# Shaping a nanobody against bacterial arsenate reductase

Target, arsenate reductase: MKIYGIKNCDTVKKARKWLDENGVAYEFHDFKKDGLTSEKLSQWEAAVGWETLINKRGTTWRKLPDELRDTMSAQIAHQTMLENTSIIKRPVVERDGQVSVGFNADEWAAW

Starting nanobody (VHH): EVQLLESGGGEVQPGGSLRLSCAASGFTISDYFMSWYRQAPGKQREWVSVIPGENITSYAESVKGRFTISRDNAKNTLYLQMSSLRAEDTAVYYCAKHNLRGPDIYTYWGQGTLVTVKP

Predicted structure:
């Protein structure tokens, strides 16, 4: 299991605490320390779609130029997420060839 | 120091063509989202086109098929090729650099170049 996010994000902290408490082995990838490749991001976009990956509730989305938000497309979203990984919903989880976004203790317990 | 210097504006007849240029200095244009905007008298500034990366472009619906955004990385210059111009295209056209990196998201604006399409 590999989880991706920002180390200081509350949701990421909750997810890591849950994994530790349940004895689940995982690797953590910090966007700010380790970056994000276009190839990896493309794999996530293919799996869950760019609309699922973008966090429209955060300050990064609200700070974008209005026209970028209004004309957002798969190509623009890809480049925007590479430029500013704070806009990506977190954690992103890779598990057994599957991709999911976000932390949900009930859902994760069923894995 | 970041600078954006637009040129190529002027008067043109309906159906005519113009090519706008934006010479950039103080940064490498291929590293940033670059855009053209326009502002007609008494109206809000509106987006025209963006070039976020190599071979990626997007256009406002009102200019799609008539305008082409491009850049020459060797000259560090952004272009807008305008064709089939209409009276409603009359505006001051601005080159813009978008900084999306880090916590301080902002847009740096050029000074603008006037395009007048005679009625």
């Amino acid at each position: 299991m590999k989880i991706y996010g920002i180390k200081n994000c509350d949701t990421v902290k909750k997810a890591r605490k849950w994994l530790d408490e349940n004895g689940v082995a995982y690797e953590f990838h910090d966007f700010k320390k380790d970056g994000l490749t276009s190839e990896k991001l493309s794999q996530w976009e293919a799996a869950v779609g760019w609309e699922t990956l973008i966090n429209k509730r955060g300050t990064t989305w609200r700070k974008l130029p209005d026209e970028l938000r209004d004309t957002m497309s798969a190509q623009i979203a890809h480049q925007t997420m590479l430029e500013n990984t704070s806009i990506i919903k977190r954690p992103v989880v890779e598990r057994d060839g599957q991709v999911s976004v976000g932390f949900n203790a009930d859902e994760w317990a069923a894995w | 120091e970041v600078q954006l210097l637009e040129s190529g504006g002027g008067e043109v007849q309906p159906g005519g063509s113009l090519r706008l240029s934006c010479a950039a200095s103080g940064f490498t244009i291929s590293d940033y989202f670059m855009s053209w905007y326009r502002q007609a008298p008494g109206k809000q500034r509106e987006w025209v086109s963006v070039i976020p990366g190599e071979n990626i472009t997007s256009y406002a619906e009102s200019v799609k098929g008539r305008f082409t955004i491009s850049r020459d990385n060797a000259k560090n210059t952004l272009y807008l090729q305008m064709s089939s111009l209409r009276a409603e295209d009359t505006a001051v056209y601005y080159c813009a650099k978008h900084n999306l990196r880090g916590p301080d998201i902002y847009t740096y604006w050029g000074q603008g170049t006037l395009v007048t399409v005679k009625p």

Numbering runs sequentially along each chain, without an antibody scheme. The site is a mostly helical stretch of the target from Thr60 to Asn84. The binder's Phe33 (CDR1) and Leu100 (CDR3) both rest on target Leu68. CDR2 meets target Gln75 and Gln79, framework Tyr37 hydrogen-bonds to target Glu67, and CDR3's Arg101 forms a salt bridge with target Glu83.

All structures and binding outcomes here are computed, not measured. Each mutant is built from the best binder so far, called the reference, and compared with it.

## The CDRs around target Leu68 and Gln79

We begin with p.Phe33Lys + p.Arg101Thr, which is predicted to reduce binding sharply. A charged side chain replaces the ring lying on target Leu68 and Gln79, and threonine cannot form the salt bridge to target Glu83. No reliable pose emerges, and either change could be responsible.

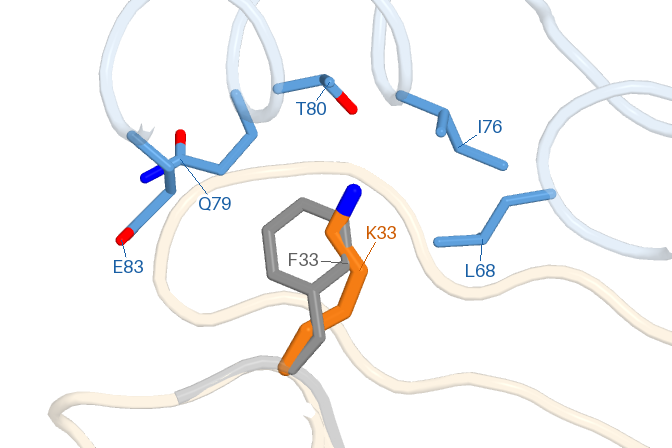
Binder p.Phe33Lys overlaid on the reference pose near target Leu68 and Gln79, with the old side chain gray, the new one orange and target residues blue. Throughout, dashed lines are the polar contacts of just the one model drawn; the text counts only contacts that most of the models share.

With p.Pro52Ala + p.Ile56Tyr, modelled affinity increases. Ala52 only grazes target Gln79, where proline pressed against it. Tyr56 keeps isoleucine's contact with target Gln75, adds Ile76 and hydrogen-bonds to Ser73. Binder Phe33 gains target Ile76, and binder Leu100 gains target Leu64 and Thr80. This broader packing may outweigh the loss of the salt bridge and of binder Pro103's backbone hydrogen bond to target Lys63. Both changes enter the reference.

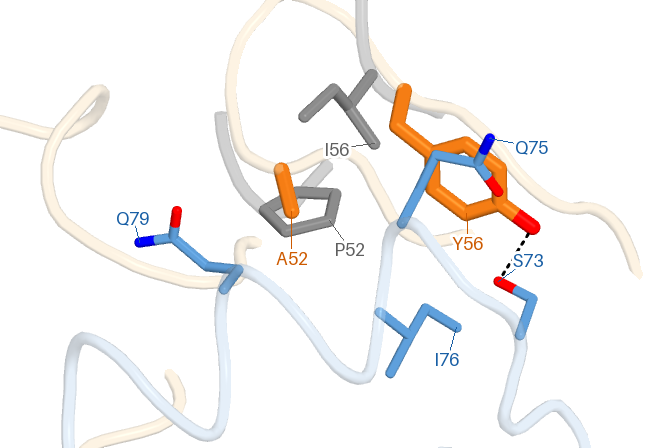
Binder p.Pro52Ala + p.Ile56Tyr beside target Ser73, Gln75, Ile76 and Gln79.

The p.Phe33Met + p.Leu100His mutant is expected to perform far worse than the reference. The binder docks differently: Met33 retains target Leu68 and Ile76 but leaves Gln79 and Glu83, and both new residues lie against target Glu67 and Thr71. Position 100 loses its former packing and its backbone hydrogen bond to target Asn84.

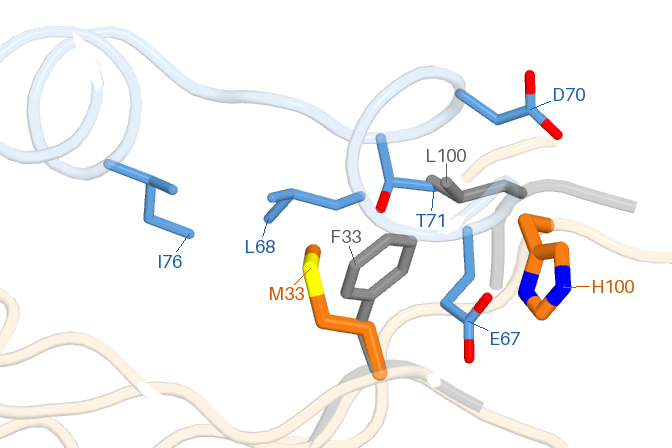
Binder p.Phe33Met + p.Leu100His near target Glu67, Leu68 and Thr71, with the old binder overlaid on the new pose.

The p.Ala52Thr mutant is predicted to associate less readily than the reference. Thr52 and binder Glu54 now press on target Gln79, but Tyr56 loses its bond to target Ser73, and Leu100 leaves target Leu64 and Thr80. Extra bulk at 52 may shift the binder away from more useful contacts.

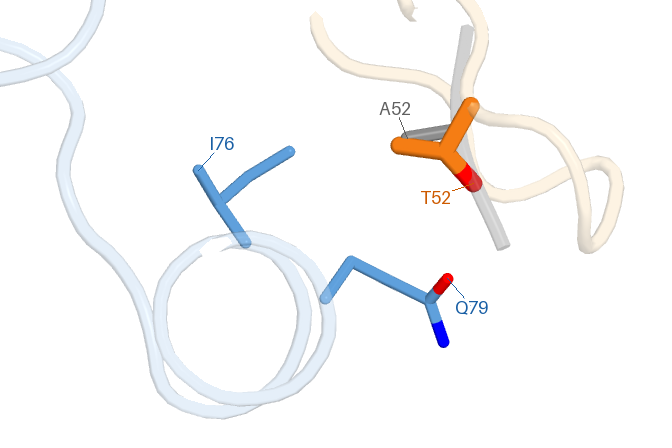
Binder p.Ala52Thr beside target Ile76 and Gln79.

For p.Phe33Ile + p.Leu100Gly, the prediction is much weaker binding. Both side chains that covered target Leu68 shrink or vanish, plausibly leaving too little nonpolar surface to bury. The mutant cannot be placed with confidence.

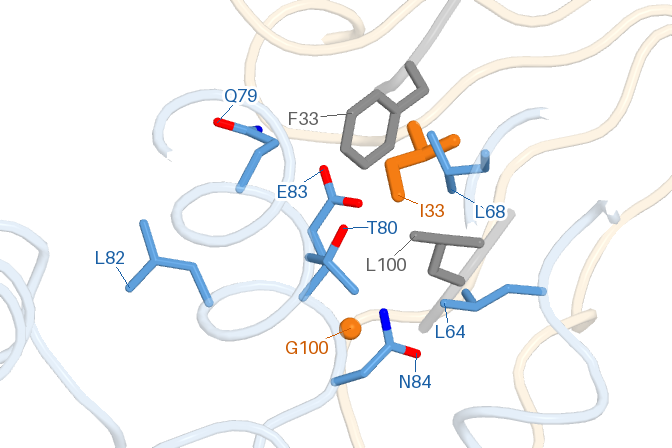
Binder p.Phe33Ile + p.Leu100Gly with target Leu64, Leu68, Gln79 and Thr80.

With p.Phe33Ser alone, computed affinity falls far below the reference. No dependable pose is found, but this mutant isolates position 33. Small, polar serine presumably cannot replace a ring spanning target Leu68, Ile76, Gln79 and Glu83.

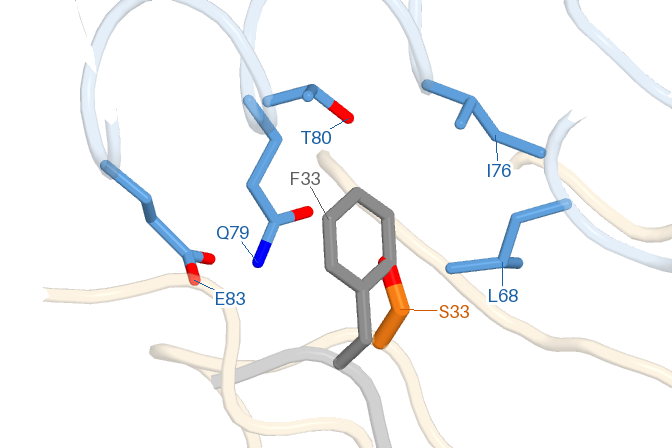
Binder p.Phe33Ser facing target Leu68, Ile76, Gln79 and Glu83.

## The flanks at target Ser73 and Lys63, and the patch between

The p.Asp31Ser + p.Tyr56Ile mutant is expected to perform on a par with the reference, which stays unchanged. Binder residue 31 only skims the target in either form. Ile56 still meets target Gln75 and Ile76 without the Ser73 hydrogen bond, while Leu100 loses target Thr80. That bond thus seems dispensable, a caution against crediting the earlier gain to tyrosine alone.

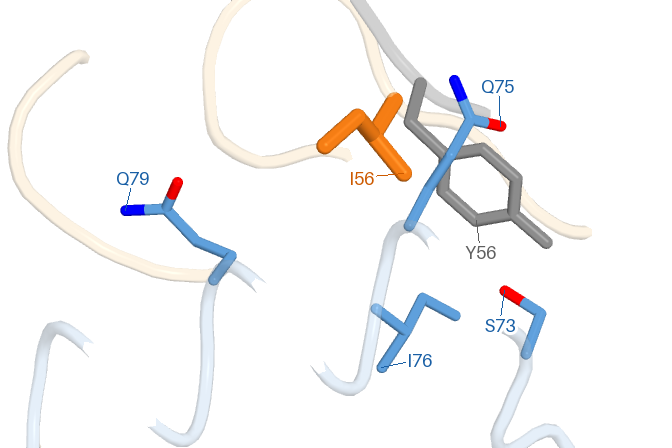
Binder p.Tyr56Ile beside target Ser73, Gln75 and Ile76.

The p.Leu100Ile + p.Ile105Leu mutant is predicted to associate about as readily as the reference, and is not retained. Ile100 trades target Leu68 for Glu83 while keeping Leu64, Thr80 and the backbone bond to Asn84. Leu105 keeps target Lys63 and Leu64 but loses Thr60, and Tyr56 exchanges target Ser73 and Ile76 for Gln79. These isomer swaps preserve size and hydrophobicity, which probably explains the tolerance.

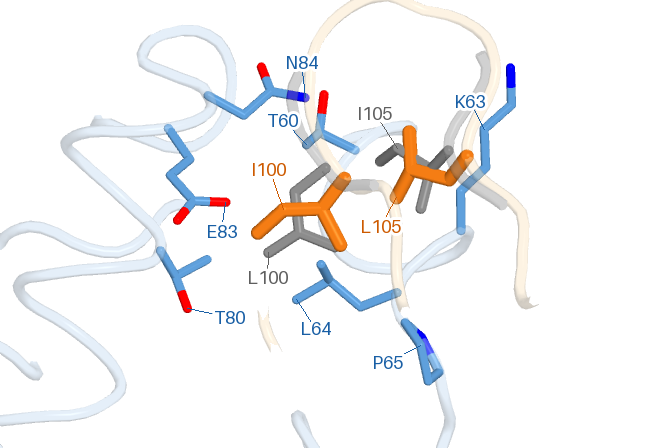
Binder p.Leu100Ile + p.Ile105Leu among target Lys63, Leu64, Thr80 and Asn84.

For p.Phe33Arg + p.Tyr56Phe, the calculation gives greatly reduced binding. Arginine brings charge to a position facing target Leu68 and Ile76, and Phe56 lacks the hydroxyl for target Ser73. Earlier mutants make position 33 the likelier cause, though there is no trustworthy pose to inspect.

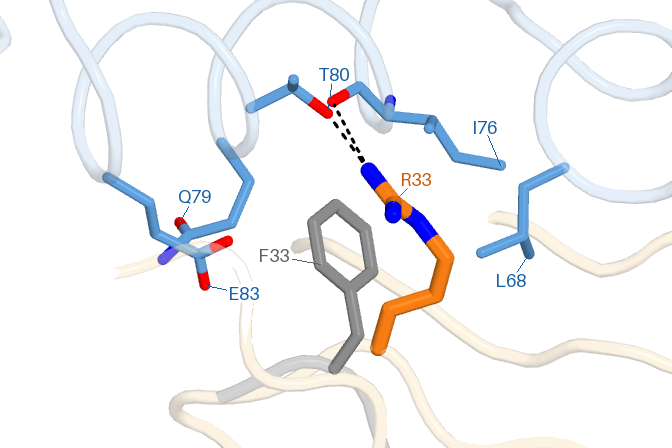
Binder p.Phe33Arg near target Leu68, Ile76 and Gln79.

## The CDR2 edge and the central contacts

With p.Thr57Ala, predicted affinity rises, and the change is carried forward. Neither side chain touches the target steadily, but binder Gly53 gains a backbone hydrogen bond to target Gln79. The effect may be indirect, through the way CDR2 settles.

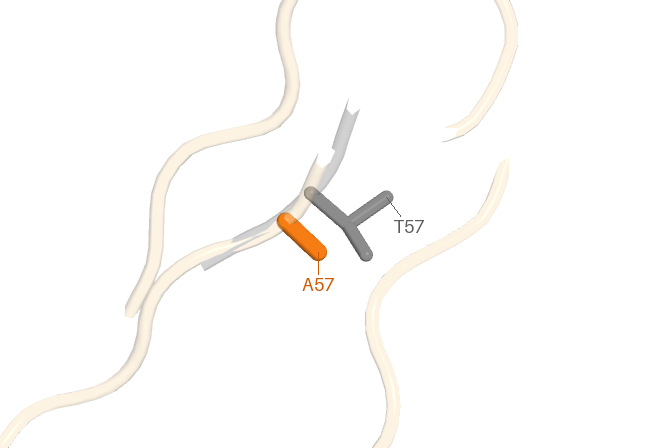
Binder p.Thr57Ala, with no target residue near enough to draw.

The p.Ala57Thr + p.Pro103Asp mutant is modelled as performing worse than the reference. Position 57 still lacks steady contact, and Asp103, like proline, merely brushes target Lys63. These contacts do not explain the decline, although undoing the previous change could suffice.

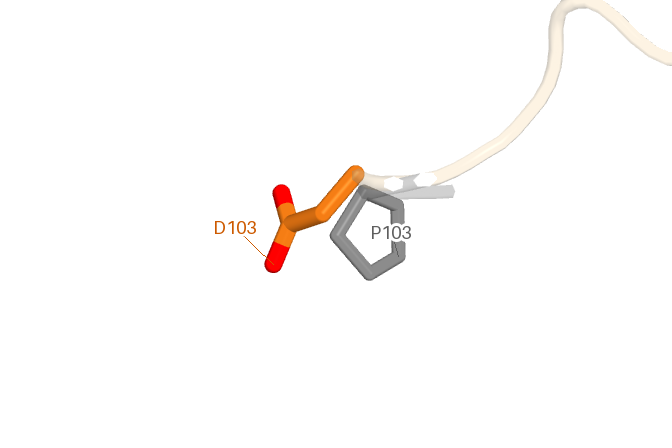
Binder p.Pro103Asp, with no target residue within drawing range.

The p.Ser58Arg + p.Leu100Asp mutant is expected to associate far less readily. Bulky arginine replaces a serine that skims target Thr71, and a carboxylate replaces the hydrocarbon against target Leu64, Leu68 and Thr80. Burying that charge would probably be costly, but the pose is uncertain and neither change is isolated.

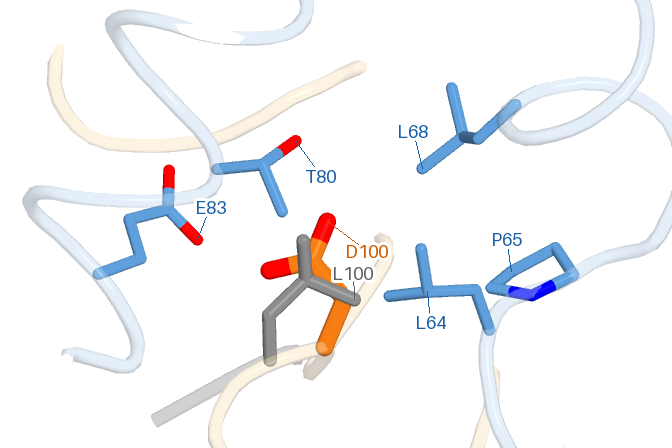
Binder p.Leu100Asp overlaid on the reference pose near target Leu64, Leu68 and Thr80.

For p.Phe33Tyr + p.Ile105Phe, the prediction is a large loss of binding. In the reference, Phe33 fits against target Leu68, Ile76, Gln79 and Thr80, and Ile105 against target Lys63 and Leu64. The mutant has no convincing pose, so the added hydroxyl, the new ring or both may fit poorly.

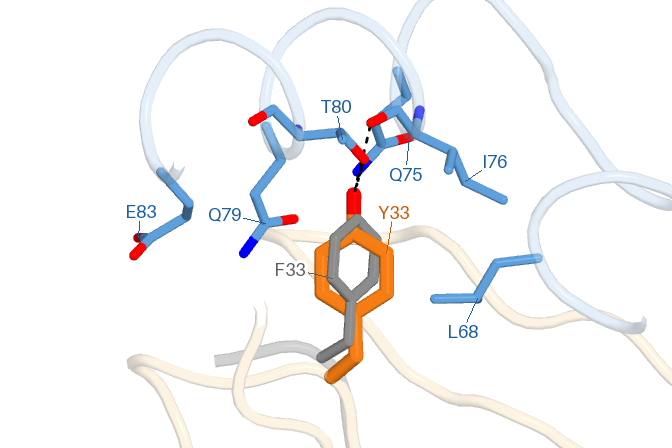
Binder p.Phe33Tyr among target Leu68, Ile76, Gln79 and Thr80.

With p.Asn55Asp + p.Ser58Val, computed affinity increases, and both changes join the reference. Val58 sits against target Thr71, which serine hardly reached, while position 55 has no steady contact before or after. Valine's methyl groups plausibly suit threonine's nonpolar face, though Asp55 may also contribute.

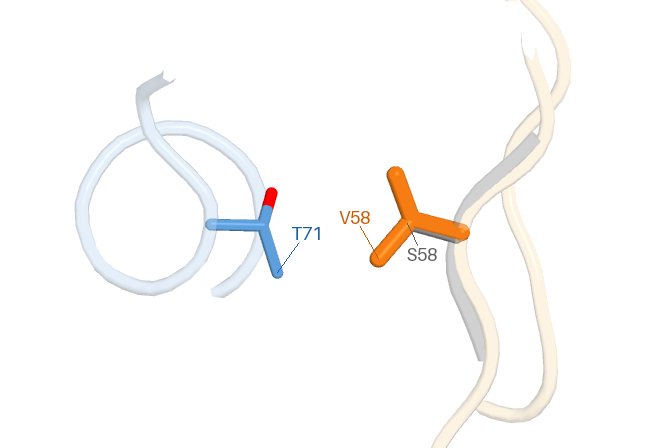
Binder p.Ser58Val beside target Thr71.

## CDR3 at target Leu64, Leu68 and Thr80

The p.Leu100Lys mutant is expected to perform far worse than the reference. Leucine nestles against target Leu64, Leu68 and Thr80, whereas lysine yields no reliable pose. Its charged tip probably cannot recover the cost of shedding water on this largely nonpolar surface.

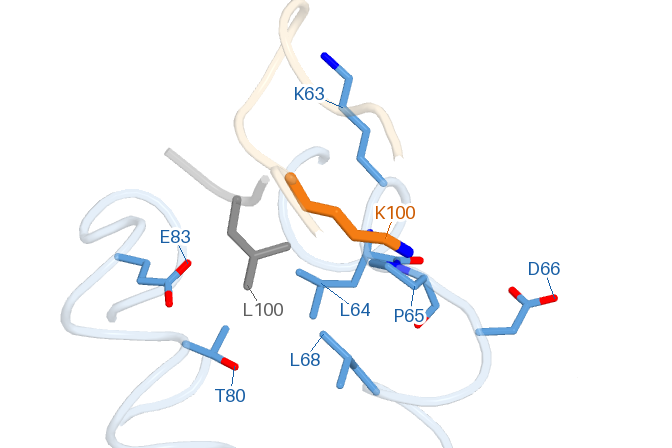
Binder p.Leu100Lys overlaid on the reference pose beside target Leu64, Leu68 and Thr80.

The p.Leu100Trp mutant is predicted to associate much less readily than the reference. Its placement is unresolved, but the indole may be too large for the space leucine fills. Hydrophobicity alone appears insufficient here.

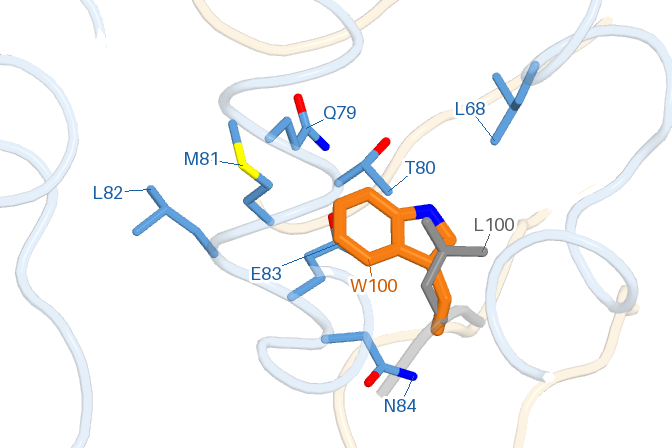
Binder p.Leu100Trp overlaid on the reference pose near target Leu68, Thr80 and Asn84.

For p.Leu100Glu + p.Arg101Tyr, modelled binding drops steeply. The pair puts an acid in leucine's nonpolar niche and removes the positive side chain resting on target Glu83. Both could be unfavorable, but without a dependable pose this remains an inference.

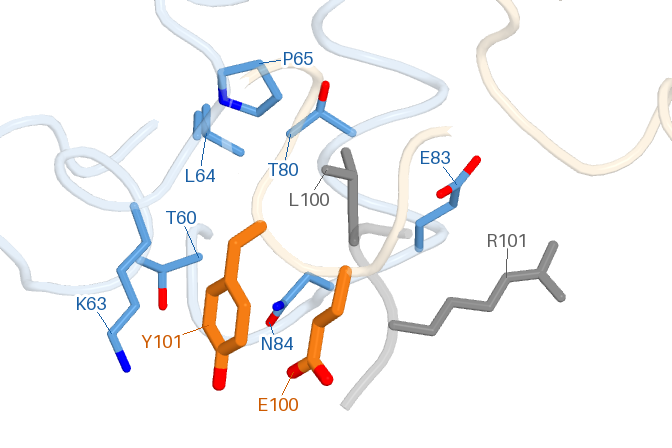
Binder p.Leu100Glu + p.Arg101Tyr overlaid on the reference pose near target Leu64, Thr80 and Glu83.

## The whole interface

The best design carries p.Pro52Ala + p.Asn55Asp + p.Ile56Tyr + p.Thr57Ala + p.Ser58Val, all in CDR2. It has a confidently modelled interface and is predicted to bind far better than the start.

Final nanobody: EVQLLESGGGEVQPGGSLRLSCAASGFTISDYFMSWYRQAPGKQREWVSVIAGEDYAVYAESVKGRFTISRDNAKNTLYLQMSSLRAEDTAVYYCAKHNLRGPDIYTYWGQGTLVTVKP

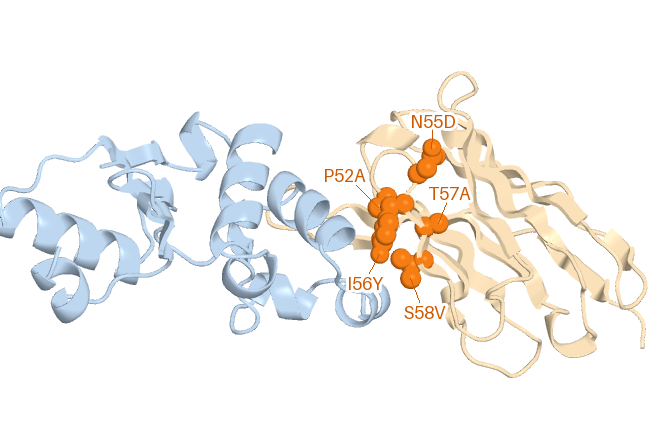
The final complex, with the target pale blue, the binder pale orange and side chains that differ from the start as orange spheres.

The predictions favor a hydrophobic center on the binder: phenylalanine at 33 over target Leu68 and Ile76, and a medium aliphatic residue at 100, leucine or isoleucine, against target Leu64 and Thr80. Around it, binder Tyr37 and Trp47 meet target Glu67 and the CDR3 backbone bonds to target Asn84, though these contacts are not tested separately.

In CDR2, the favored combination has small alanines at 52 and 57, tyrosine or possibly isoleucine at 56, and valine at 58 against target Thr71, accompanied by Asp55. The predictions argue against threonine at 52, serine at 33, and lysine or tryptophan at 100. The paired changes suggest a wider rule: keep Phe33, and avoid charge or a large shift in size at 100.